User: What surface does the binder cover on this thioesterase domain-containing protein?
Target: MTDSSAPKVEYGVASLAVMASMSGLDFVRGIFARTLPEPPIMENVEPFDCSAETGHVVIHSVPSLRHYNPIGSVHGGYAAILLDSAMGLAVQSTLPQGFGYTTLEFKISFVRGMSKDTGTIRTEGKVLNAGRRVATAEARITDAKGKLVAHATTTCLVFELPKT
Starting binder: QSLTAAQYVKMLKAQVRAMGKLYGLSAEEKKRLLKSMLLSLRDYLAGAGALSDNFDGYFDDVDNNFAAFLSADDDDDDFFVFFSF

The predicted pose of the binder on its target:
Amino acid sequence: MTDSSAPKVEYGVASLAVMASMSGLDFVRGIFARTLPEPPIMENVEPFDCSAETGHVVIHSVPSLRHYNPIGSVHGGYAAILLDSAMGLAVQSTLPQGFGYTTLEFKISFVRGMSKDTGTIRTEGKVLNAGRRVATAEARITDAKGKLVAHATTTCLVFELPKT
Amino acid sequence: QSLTAAQYVKMLKAQVRAMGKLYGLSAEEKKRLLKSMLLSLRDYLAGAGALSDNFDGYFDDVDNNFAAFLSADDDDDDFFVFFSF
Repeated sequence: MTDSSAPKVEYGVASLAVMASMSGLDFVRGIFARTLPEPPIMENVEPFDCSAETGHVVIHSVPSLRHYNPIGSVHGGYAAILLDSAMGLAVQSTLPQGFGYTTLEFKISFVRGMSKDTGTIRTEGKVLNAGRRVATAEARITDAKGKLVAHATTTCLVFELPKT
Repeated sequence: QSLTAAQYVKMLKAQVRAMGKLYGLSAEEKKRLLKSMLLSLRDYLAGAGALSDNFDGYFDDVDNNFAAFLSADDDDDDFFVFFSF
């Protein structure tokens, strides 16, 4: 059954005051619970059934024709948005109040193509090392049959958010 | 090939300029932000075996000549490096 009564997702960049006011885990959970705005990039993805624990994020989505490249399959950038988001939010979920991260680099391995017929995919991000200044994480996309679609790793720098 | 320390520093300066514009950060706030990012980059480079003896010169640049240091590399080449995916 289509839930036509679901709350509208509000998209926006979080204010510094909001980000600095809570733990990274509460921030990520606020986005997933729709008490904080979704990052604008995710309008193209429309994620659902998302969850976070410290160092661990799960995102669900459904690729469709709007995500296609010009030669007839789901664009690699769709997978990249999902993997980068899952890894970055996983890192964010480990950070105490007053800290943020920025992605220094990440690498994607594409294993299996996607199409409008793929159905629901699951993107899972896990922190590998939650260092005080440098964090590393990995992520996977799997299809409904559990087949690996793509894998990524990232290195993030952790920094103190501006005060005042 | 991995980026050089100078290339990473250019990326961090661009990030600080962007955050400064987005959030209306003062010069002092941008200075503290860049120093925090440089500390983390230093740890990354040390762990990767790529830290040079002269890296700490960047902290002197921030402390002693911040406005000029931050505005350096604010050209089209830096934008291409910063906005990759």

Advisor: It covers a patch of strands, including target L104, V134, L157 and F159, flanked by the target's N-terminal segment and C-terminal tail. The binder meets it mainly with its first two helices. All structures and binding effects here are computed, not measured.

User: Taking the starting binder as the baseline, I'm curious whether the replacement F80Y holds the target more firmly.

Advisor: No, about as firmly, by prediction. Binder position 80, in helix 5, has no lasting target contact with either ring, so the baseline stays.

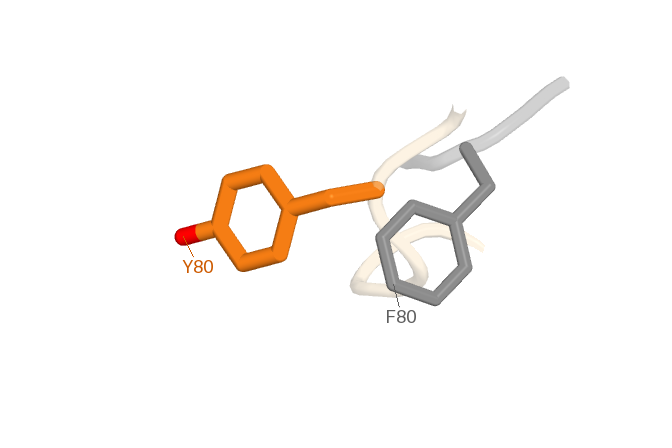
F80Y, with the old side chain gray and the new orange; target residues, blue in these close-ups, are too distant to appear. These views use one predicted model apiece and draw its polar contacts as dashes; a bond that most other predictions lack is treated as absent in the text.

User: Is it correct that M19F, L33F, M37L and Y44M together outperform the baseline?

Advisor: No, they are predicted to underperform. In helix 1, F19 leaves target F159 for L16 and P162. In helix 2, F33 and L37 keep F159, but F33 loses P162. M44, lacking tyrosine's hydroxyl, gives up a hydrogen bond to target E105 and trades T155 for L157. Any of these could contribute.

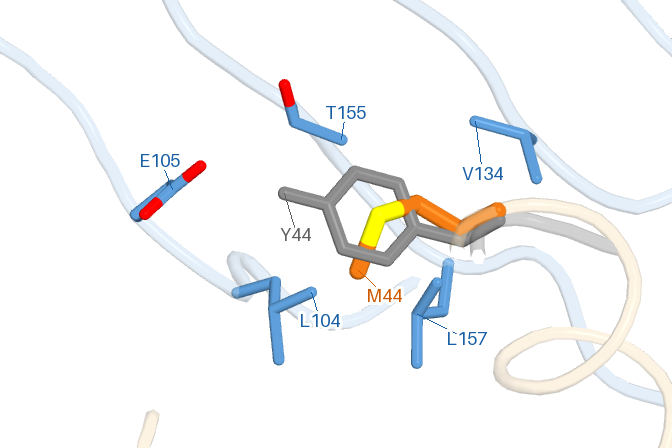
Y44M with target L104, E105, V134, T155 and L157.

User: Describe the binding consequence of L39Y.

Advisor: None, as modelled. Both side chains rest against target R133 from helix 2, so the ring seems to add little.

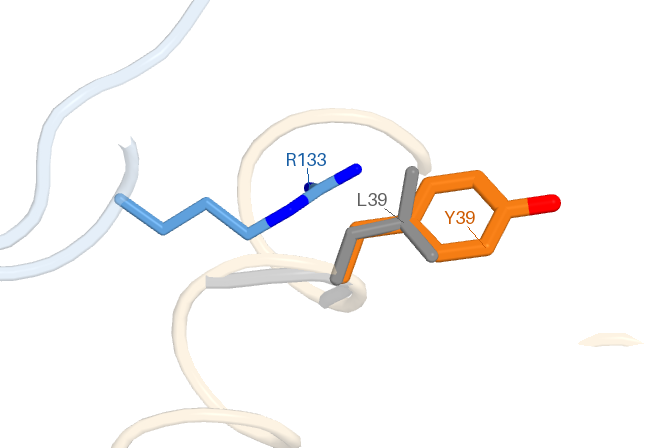
L39Y beside target R133.

User: I'm worried L22Y might wreck binding. Should I be?

Advisor: No, it is expected to enhance it. Leucine in helix 1 only grazes target V13, whereas tyrosine settles against it, probably because the larger ring spans the gap. Although binder Y23 loses contact with target M19, this becomes the baseline.

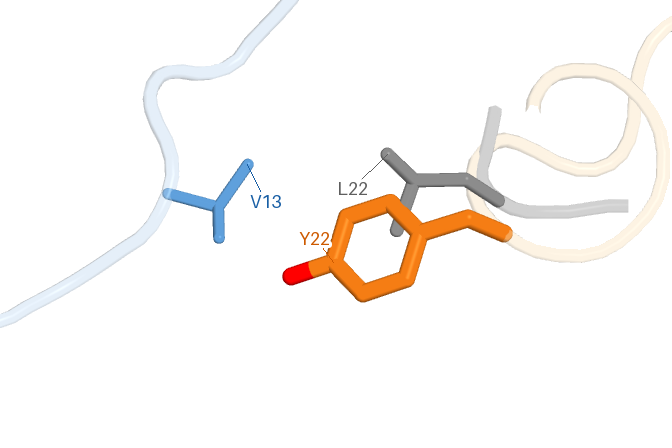
L22Y beside target V13.

User: What happens to binding with S2R, L3G, E29Q and D43E?

Advisor: It improves in the prediction, and all four carry forward. Positions 2 and 3 stay off the target. In helix 2, E29 only brushed target K163 and T164, while Q29 hydrogen-bonds to the K163 backbone. The longer E43 loses aspartate's salt bridge to target R133 but lies against both R133 and V134. Binder M11 also picks up target L104. This step cannot show which replacement deserves credit.

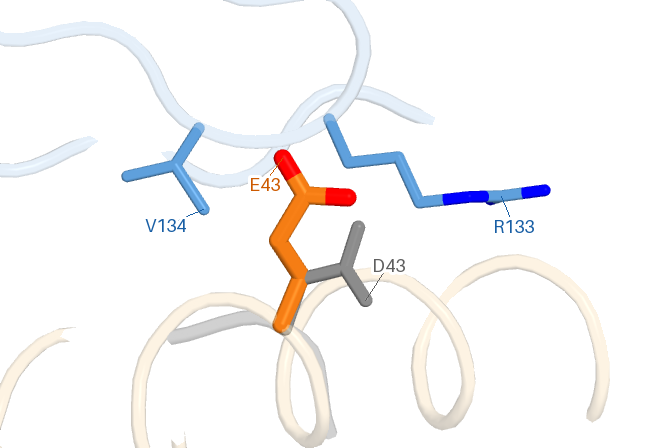
D43E with target R133 and V134.

User: Do Y8L, Q29W, S36I and L41M leave the target bound more firmly than this baseline does?

Advisor: No, far less firmly, as computed. In the baseline, binder Y8 in helix 1 covers target L104 and hydrogen-bonds to E105; leucine hardly reaches L104. W29 and I36 make nonpolar contacts around target P162 but forfeit backbone hydrogen bonds to K163 and E160, respectively. Position 41, in helix 2, loosens from target L104 and L157. The new contacts apparently cannot offset the losses.

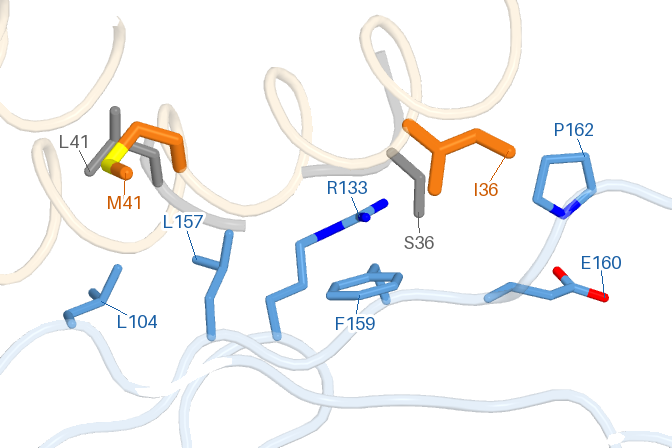
S36I and L41M with target L104, L157, F159, E160 and P162.

User: Is it correct that G3L, Y22L, Q29Y and E43D beat the baseline?

Advisor: No, the prediction puts them behind. L3 has no steady partner, and D43 regains the salt bridge to target R133 but loses V134. Y29 lies against target L16 and P162, moving its backbone hydrogen bond from K163 to P162. L22 withdraws from target V13, undoing an earlier gain, which plausibly explains part of the decline.

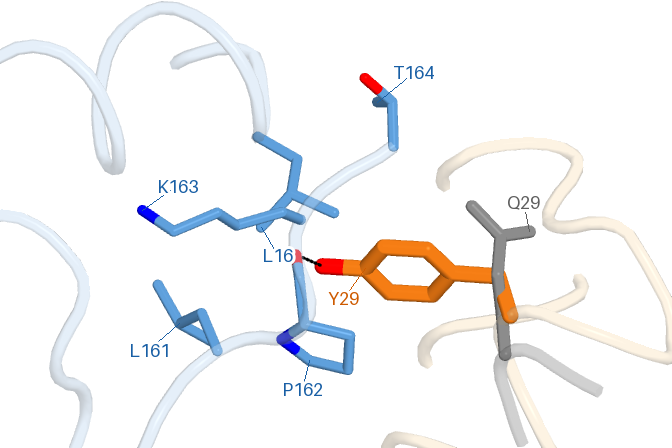
Q29Y with target L16, P162 and K163.

User: What do Q29M, L41N, E43Q and Y44W do to binding?

Advisor: Decline, and a large predicted one. M29 touches target P162 and T164 without the K163 hydrogen bond. N41 loses target L104, Q43 loses V134, and W44 keeps tyrosine's partners. A polar asparagine probably suits the greasy L104 and L157 patch poorly, though it isn't tested alone.

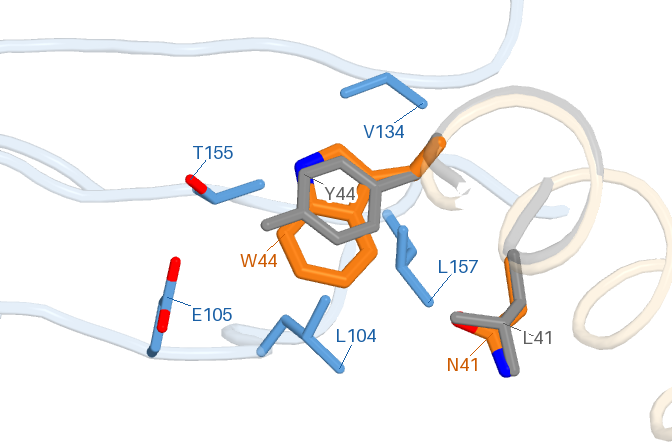
Y44W and L41N with target L104, V134, T155 and L157.

User: Should I worry about D74A?

Advisor: No, it seems to leave modelled binding alone. It removes a charge from a binder loop position with no regular target contact before or after.

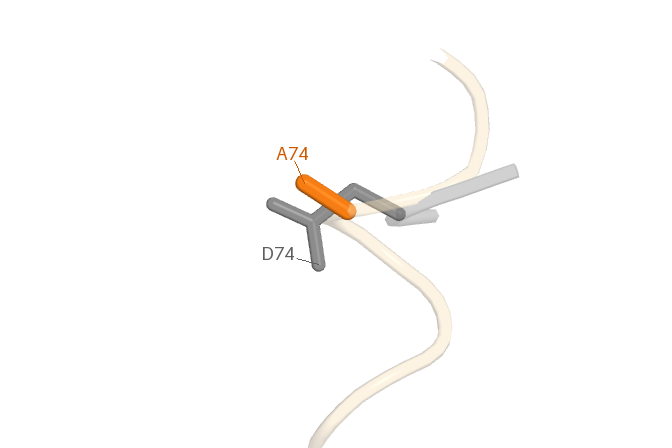
D74A, with no target residue near enough to draw.

User: What happens if we go with N54S?

Advisor: Nothing really; predicted binding is roughly unchanged. This helix 3 position stays off the target. Binder S40 loses its hydrogen bond to the target R133 backbone, apparently at little cost. The baseline stands.

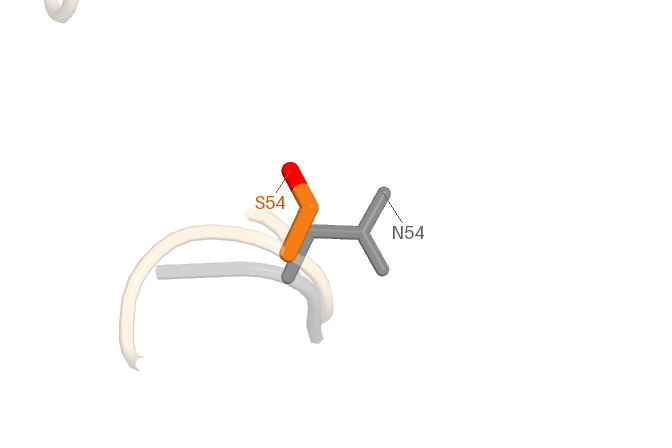
N54S, with no target residue within drawing range.

User: I'm curious whether Y8F, Q29T, M37L and E43L tighten the grip.

Advisor: No, the computed grip is looser. F8 still covers target L104 but has no hydroxyl for E105. The shorter T29 touches target P162 instead of bonding to K163. L37 keeps target F159, while L43 only skims R133 and V134. The lost hydrogen bonds may matter, but binder M19 and L41 also lose target F159 and L157, respectively.

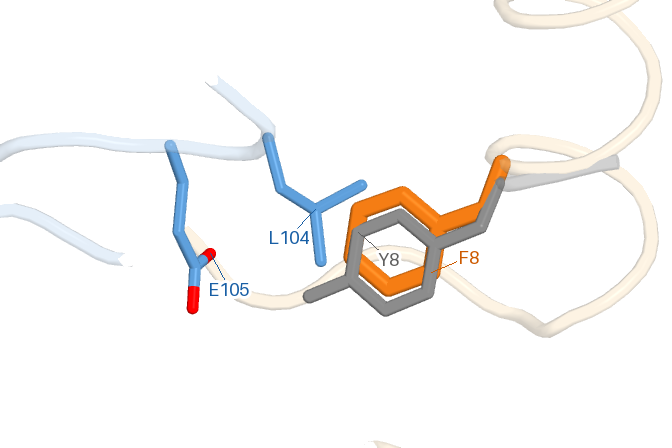
Y8F with target L104 and E105.

User: Is it correct that Y8M, M19V, L41N and Y44M outperform the baseline?

Advisor: No, they fall far short in the prediction. M8 keeps target L104 without bonding to E105, and the short V19 no longer reaches F159. N41 and M44 both lose target L104, and M44 again swaps T155 for L157. Thinner coverage of the nonpolar strands is a likely cause.

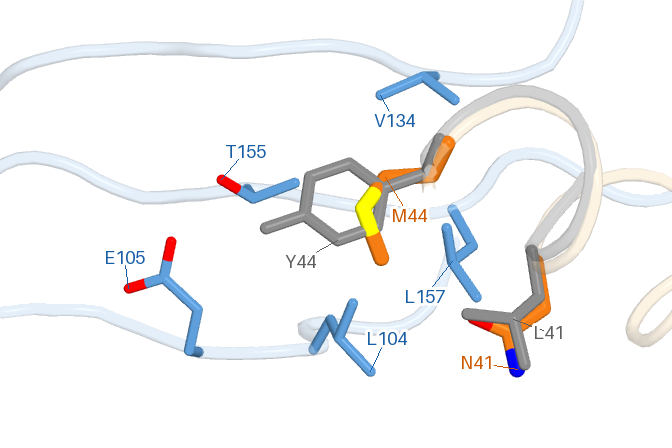
Y44M and L41N with target L104, V134, T155 and L157.

User: A verdict on the effect of Q15N?

Advisor: None, by prediction. From helix 1, either amide hydrogen-bonds to target T102, so the shorter one seems sufficient. The baseline keeps Q15.

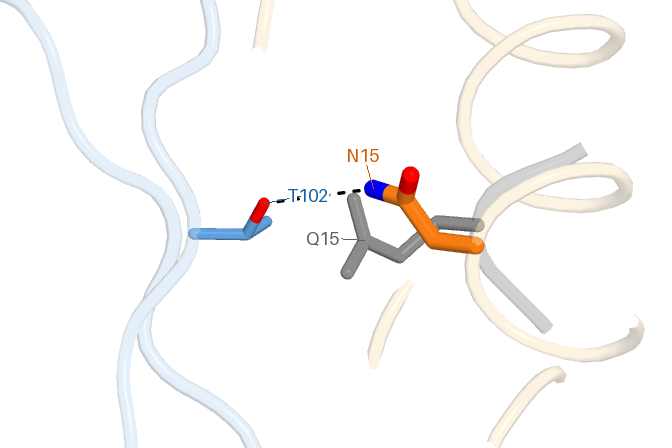
Q15N beside target T102.

User: I'm worried about F83M. Should I be?

Advisor: No, expected binding stays about level. Neither side chain at this helix 5 position engages the target consistently, and the baseline is unchanged.

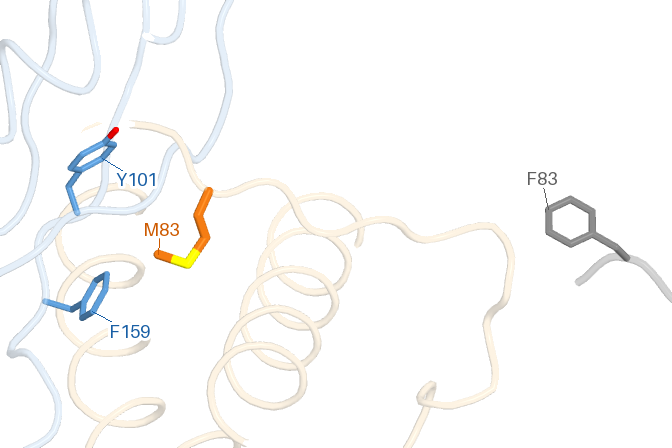
F83M with target Y101 and F159.

User: What happens with L25F, Q29A, L39Y and E43L?

Advisor: Predicted binding gets weaker. F25, in the loop after helix 1, keeps target P162 and adds L16. However, A29 cannot make the side-chain bond to target K163, Y39 only grazes R133, and L43 loses V134. L39Y was neutral on an earlier baseline, which tentatively points to the other replacements.

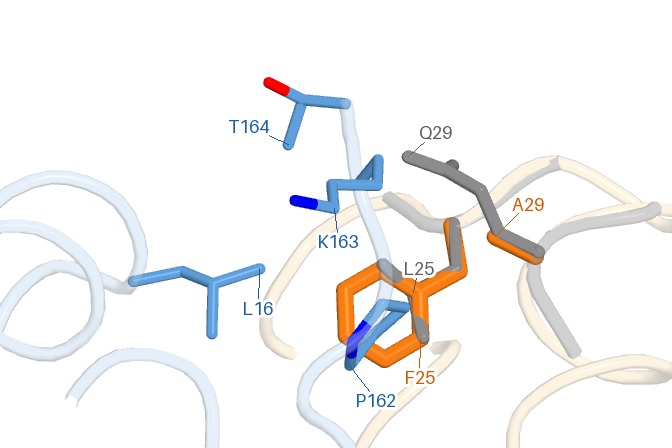
L25F and Q29A with target L16, P162, K163 and T164.

User: Do Q29D, L33I, M37S and L41I hold the target more firmly?

Advisor: No, much less firmly, as modelled. D29 touches target P162 but loses the K163 bond, having no amide to donate it. I33 keeps leucine's partners, the small, polar S37 scarcely meets target F159, and I41 loses L104. These losses may add up, but their shares are unknown.

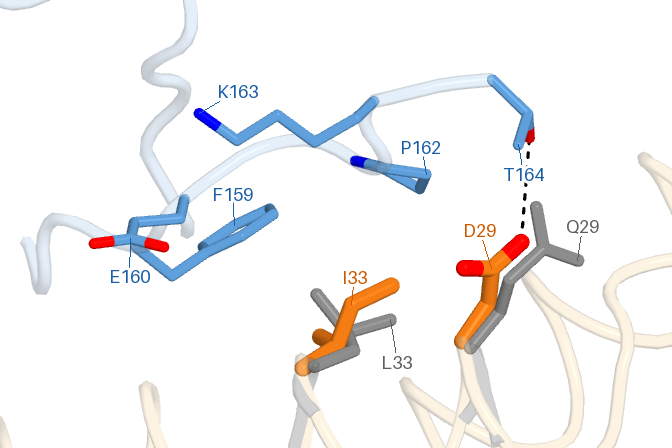
L33I and Q29D with target F159, P162 and K163.

User: Which design is best overall, and what does this target want?

Advisor: The best carries S2R, L3G, L22Y, E29Q and D43E. It is predicted to bind far better than the start, with a confidently modelled interface.
Final binder: QRGTAAQYVKMLKAQVRAMGKYYGLSAEQKKRLLKSMLLSLREYLAGAGALSDNFDGYFDDVDNNFAAFLSADDDDDDFFVFFSF

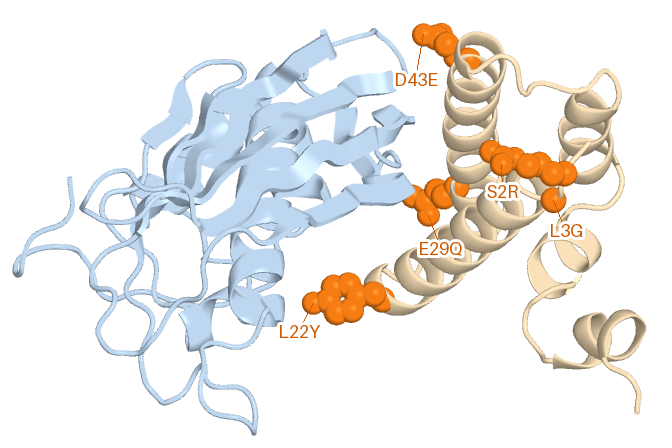
The final complex, with the target pale blue, the binder pale orange and the changed side chains as orange spheres.

The predictions favor sizeable nonpolar side chains over the strands: binder Y8, M11, L12, L41 and Y44 around target L104 and L157, and binder M19, L33 and M37 on target F159. Tyrosine at binder position 22, against target V13, is the only gain traced to a single replacement.

Around that core, they favor hydrogen bonds from binder Y8 to target E105, from an amide at 15 to T102, and from binder Y23, Q29, S36 and S40 to the target backbone. Binder E43 is favored alongside target R133 and V134.

They disfavor combinations that shrink the core side chains, make them polar, or trade Q29's hydrogen bond for nonpolar contact, though those lessons rest on grouped replacements. The single replacements at binder positions 15, 39, 54, 74, 80 and 83 make little predicted difference.